# Substitutions in a minibinder against a DUF3168 domain-containing protein

The starting design is a 63-residue helical minibinder that lies across the strands and neighbouring loops of its target, a DUF3168 domain-containing protein from Bacteroidota.

Target: MVIQHSTFNIQHSQIMIGKTITTILNSDASITADVADRIYPISSLAEGTPSIYYIIKFLQGNVKNGLGNAEWEITIMTMCNDYDSAWDLSFRIKEAFEMKLSQMVGTVKIVNVKDVTIEDEFEFNANETFGTLIKIRLKTNTLTA

Starting design: MSKEEIKEDLEKIQKAIDEGNDEEAYKIAKKLSGDNKYLAIPIVQFLKAYGPELIDTIAEQLS

On binder helix 3, Phe46 sits among target Ile42, Tyr53, Ile55, Met77 and Leu133, while Tyr38 lies along a target loop. Helix 4 covers target Ile55. All structures and outcomes here are computed, and none comes from an experiment.

Each mutant is built on the current lead, initially the starting design. Residues belong to the binder unless marked as the target's.

## Glutamate in place of Gln45, aspartate in place of Thr57

Would these substitutions likely compromise the binder's hold?

Prediction: Unlikely; it would probably tighten.

Glu45 keeps glutamine's contacts with target Met77 and Phe122. Position 57 leaves target Ile55 for a salt bridge with target Lys57, a plausible source of the gain. Both substitutions carry forward.

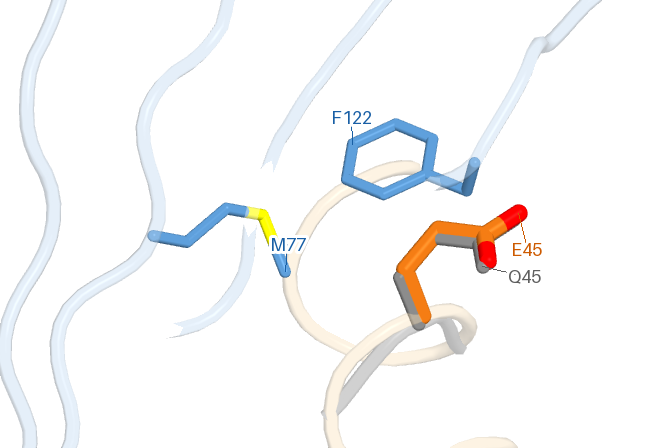
Glutamate (orange) in place of Gln45 (gray), with target Met77 and Phe122 (blue). Each close-up shows one of several predicted models, with close polar atoms joined by dashes; the text counts only contacts that most of the models share.

## Leucine in place of Tyr38, valine in place of Leu39 and Ala49, tyrosine in place of Leu54

With these substitutions, is binding tightened or loosened?

Prediction: Greatly loosened, by the look of it.

Leu38 covers less of the target loop, and Val39 loses target Ile42. These losses may outweigh Tyr54's new hydrogen bonds to target Glu73 and Thr75.

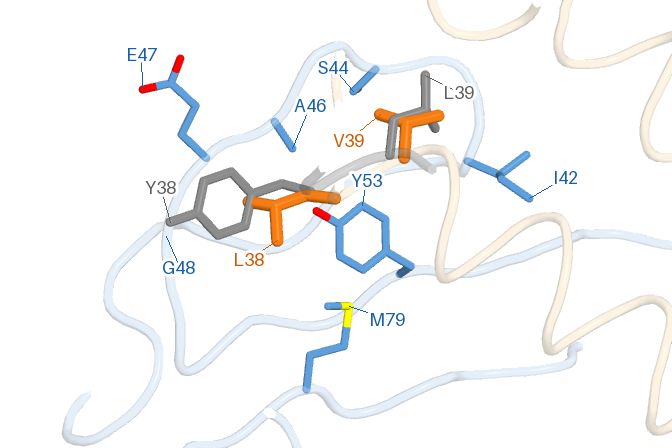
Leucine in place of Tyr38 and valine in place of Leu39, with target Ile42, Glu47 and Gly48.

## Serine in place of Ala49, glutamine in place of Glu60

Which binds more strongly, this mutant or the current lead?

Prediction: The mutant appears stronger.

Alanine hardly reaches target Asp120, whereas serine's hydroxyl hydrogen-bonds to it, perhaps outweighing position 60's lost bond to target Gln11. Both substitutions are kept.

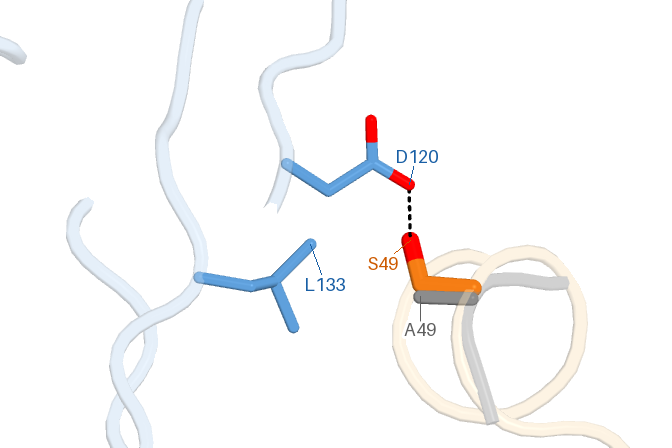
Serine in place of Ala49, with target Asp120 and Leu133.

## Isoleucine in place of Phe46, tyrosine in place of Leu62

If only these residues changed, would binding remain the same?

Prediction: No, it would decrease.

Ile46 keeps target Ile42 and Ile55 but loses the ring's other partners, suggesting it underfills this hydrophobic patch. Position 62 shifts from target Ile42 to target Ser43.

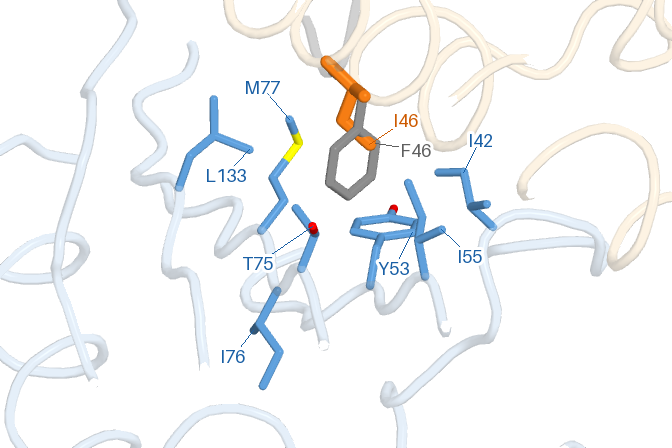
Isoleucine in place of Phe46, with target Ile42, Tyr53, Ile55 and Met77.

## Glycine in place of Glu45, glutamine in place of Glu53, alanine in place of Asp57, leucine in place of Ile58

Is binding worse or better with these substitutions?

Prediction: Much worse.

Salt bridges to target Lys57 and Lys135 disappear, and glycine, which also tends to destabilize helices, only grazes target Met77 and Phe122. Any of these could contribute. Leu58 keeps isoleucine's partners.

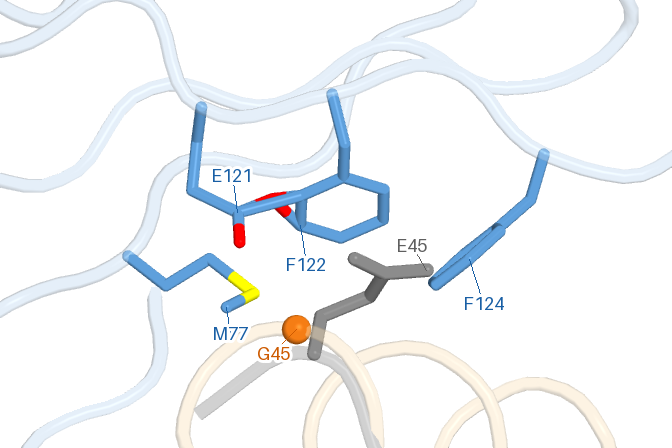
Glycine in place of Glu45, with target Met77 and Phe122.

## Asparagine in place of Phe46, valine in place of Ile58

Would this pair likely compromise the hold?

Prediction: Yes, probably severely.

The mutant cannot be placed reliably on the target, so its contacts are unknown. Small, polar asparagine presumably suits the hydrophobic patch poorly, though valine may share responsibility.

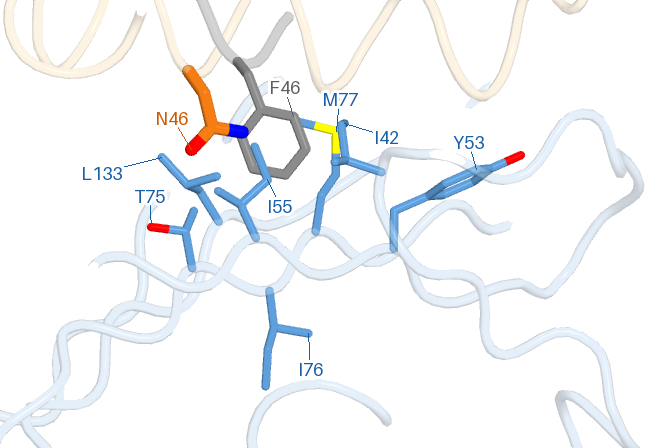
Asparagine in place of Phe46, with target Tyr53, Ile55 and Met77.

## Glutamate in place of Lys37, alanine in place of Pro42, asparagine in place of Tyr50, methionine in place of Leu62

Do these substitutions tighten or loosen binding?

Prediction: They seem to tighten it.

Glu37 gains a hydrogen bond to target Asn127, and Asn50 trades tyrosine's contacts for one to target Lys135. Ala42 touches less than proline but may favor the helix; Met62 stays on target Ile42. All four carry forward, their separate effects unknown.

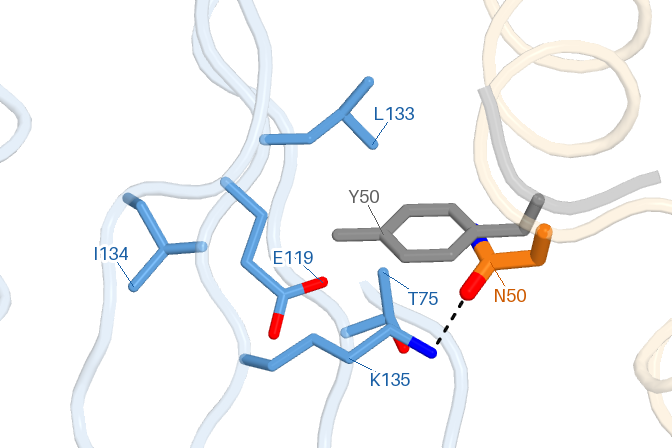
Asparagine in place of Tyr50, with target Thr75, Glu119 and Lys135.

## Aspartate in place of Asn36, valine in place of Ile41, histidine in place of Gln61

With only these differences, would binding remain the same?

Prediction: No, it would fall sharply.

Asp36 loses target Leu45, Val41 loses target Asn127, and His61 loses target Gln14 while gaining other neighbours. Hydrogen bonds to the target backbone survive, so the contacts do not clearly explain so large a drop.

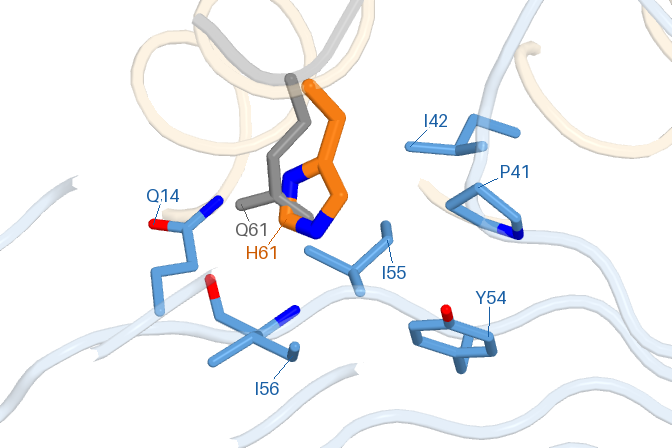
Histidine in place of Gln61, with target Gln14, Ile42 and Ile56.

## Alanine in place of Ser33, glutamine in place of Glu37, isoleucine in place of Leu54

Is binding worse or better in this mutant?

Prediction: Better.

Ile54 keeps target Ile55 and adds target Lys57. Gln37 exchanges the bond to target Asn127 for packing against target Phe124, while position 33 remains peripheral. The added packing may help, and all three are kept.

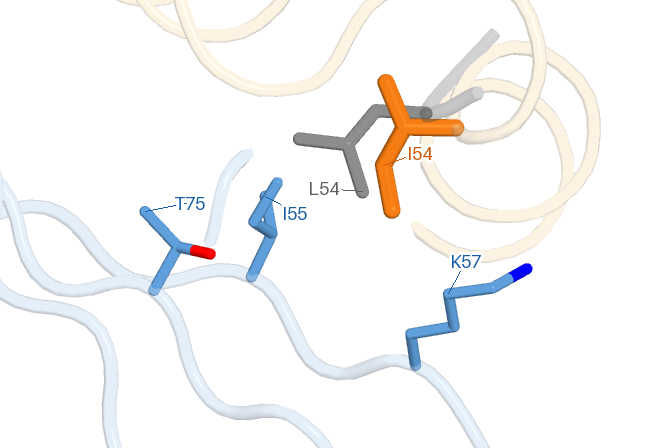
Isoleucine in place of Leu54, with target Ile55 and Lys57.

## Histidine in place of Leu39, leucine in place of Glu45, tryptophan in place of Ile54, glutamate in place of Asp57

Would these substitutions likely compromise the hold?

Prediction: Yes, they likely would.

His39 gains a hydrogen bond to the target backbone and Trp54 touches more residues. However, the longer Glu57 loses the salt bridge to target Lys57, and binder Leu45 leaves target Phe122, which may cost more.

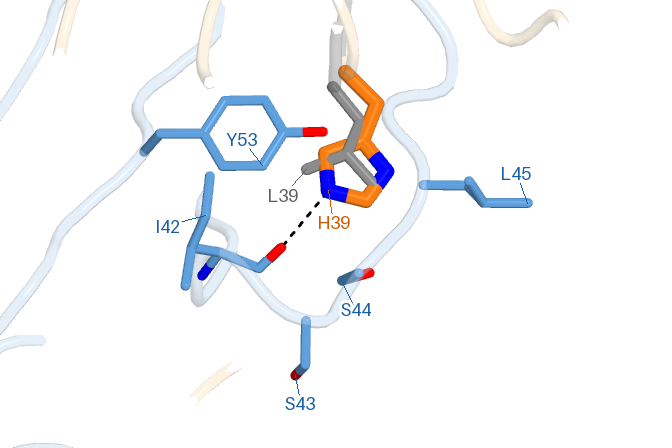
Histidine in place of Leu39, with target Ile42, Leu45 and Tyr53.

## Arginine in place of Tyr38, isoleucine in place of Ala42

With this pair, is binding tightened or loosened?

Prediction: Much loosened, apparently.

Arg38 swaps packing along the target loop for hydrogen bonds, which may not repay stripping water from its charge. The bulkier isoleucine gains contacts but may displace neighbours: Leu39 loses target Tyr53, and Ile41 loses target Phe122.

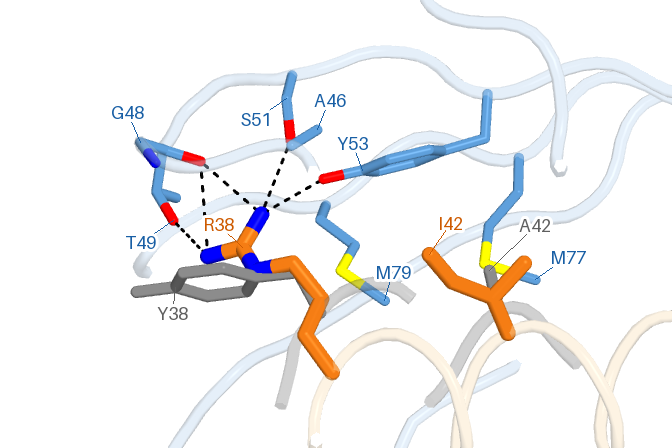
Arginine in place of Tyr38 and isoleucine in place of Ala42, with target Gly48, Tyr53 and Met79.

## Aspartate in place of Ala42, arginine in place of Glu45

Which binds more strongly, mutant or current lead?

Prediction: The current lead, by far.

No dependable bound arrangement emerges. Aspartate would plausibly bury a charge against target Tyr53 and Met77, while arginine reverses the charge beside target Phe122.

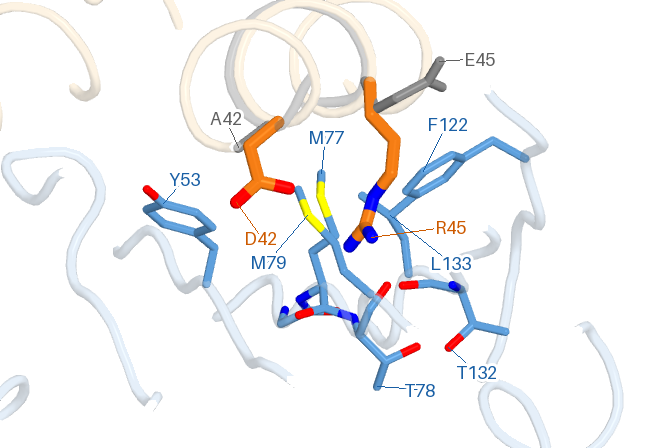
Aspartate in place of Ala42 and arginine in place of Glu45, overlaid on the current lead's pose, with target Tyr53, Met77 and Phe122.

## Methionine in place of Asn50, tryptophan in place of Gln61

If nothing else differed, would binding remain the same?

Prediction: No, it would decrease greatly.

Asn50 hydrogen-bonds to target Thr75, and Gln61 to the backbone of target Ile56. Their replacements offer only packing, and Ser49 loses its bonds to target Lys135. Hydrophobic bulk seems a poor exchange here.

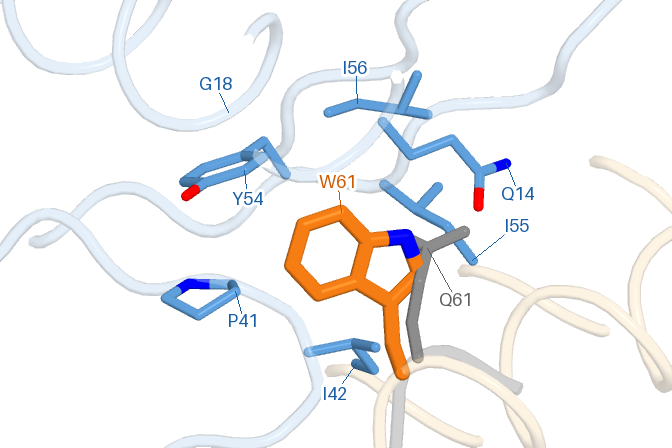
Tryptophan in place of Gln61, with target Pro41, Ile42 and Ile56.

## Tyrosine in place of Asn36, valine in place of Ile58

Is binding worse or better with this pair?

Prediction: Worse.

Tyr36 spreads along the target loop while Tyr38 loses target Ala46 and Gly48, so the rings may compete. Val58 still meets target Ile55, with a smaller side chain.

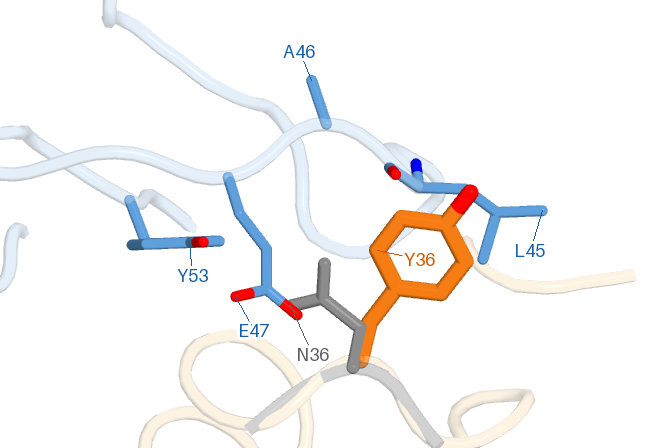
Tyrosine in place of Asn36, with target Leu45, Ala46 and Glu47.

## Histidine in place of Tyr26, leucine in place of Ile54

Would these substitutions likely weaken the hold?

Prediction: Yes, probably.

His26 still meets target Phe124, and Leu54 target Ile55 and Lys57. The cost may be indirect, since Gln37 leaves target Phe124 and Ser49 releases target Lys135.

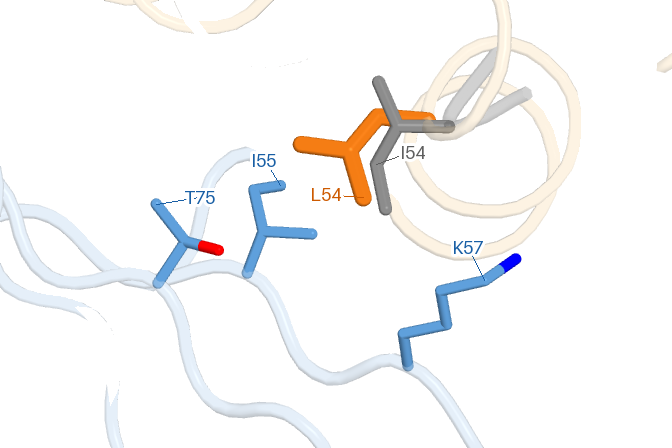
Leucine in place of Ile54, with target Ile55 and Lys57.

## Glutamate in place of Gln37 and Gln60

With both substitutions, is binding tightened or loosened?

Prediction: Seemingly neither.

Glu37 only brushes target Phe124, and position 60 moves its hydrogen bond from target Gln14 to target Gln11. These sites may tolerate either amide or acid. The current lead stays.

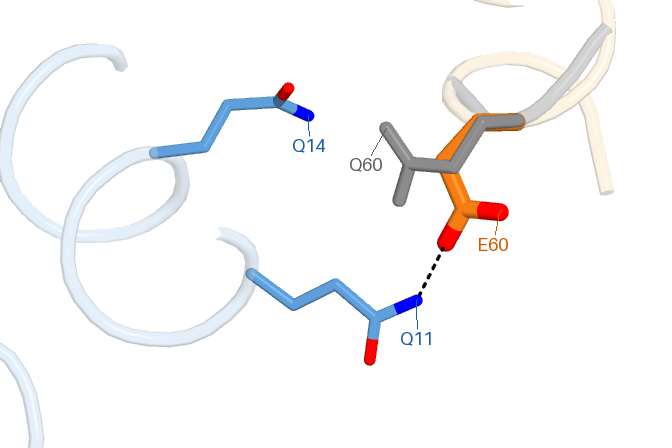
Glutamate in place of Gln60, with target Gln11 and Gln14.

## What this target wants from a binder

The best design is the lead that gained Ala33, Gln37 and Ile54, predicted to bind far better than the start. It also carries Ala42, Glu45, Ser49, Asn50, Asp57, Gln60 and Met62.

Final design: MSKEEIKEDLEKIQKAIDEGNDEEAYKIAKKLAGDNQYLAIAIVEFLKSNGPEIIDDIAQQMS

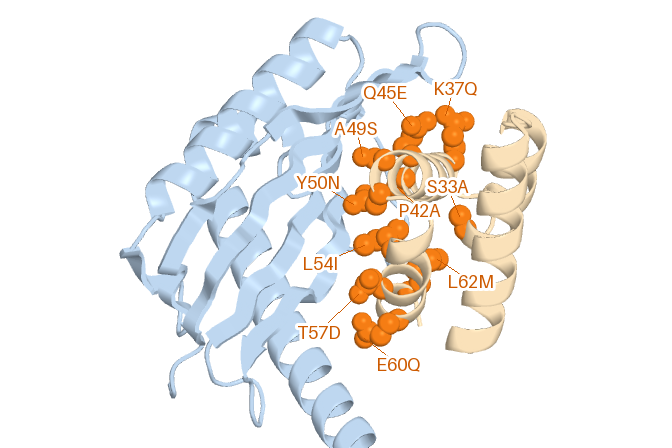
The final complex, target pale blue and binder pale orange, with side chains that differ from the start as orange spheres.

Every mutant combines substitutions, so preferences at single positions are inferences. On helix 3, the predictions favor aromatic Phe46 on the hydrophobic patch and Tyr38 along the target loop, supported by nonpolar Leu39, Ile41 and a small Ala42. On helix 4, they favor Ile54 and Ile58 over target Ile55.

Around this core, they favor compact polar partners: Asp57 for target Lys57, Ser49 for target Asp120 and Lys135, Asn50 for target Thr75, and Asn36 and Gln61 for the target backbone.

They disfavor removing the rings at 38 and 46, charge or bulk at 42, glycine or arginine at 45, and large rings at 36, 54 and 61, even when the replacement touches more of the target.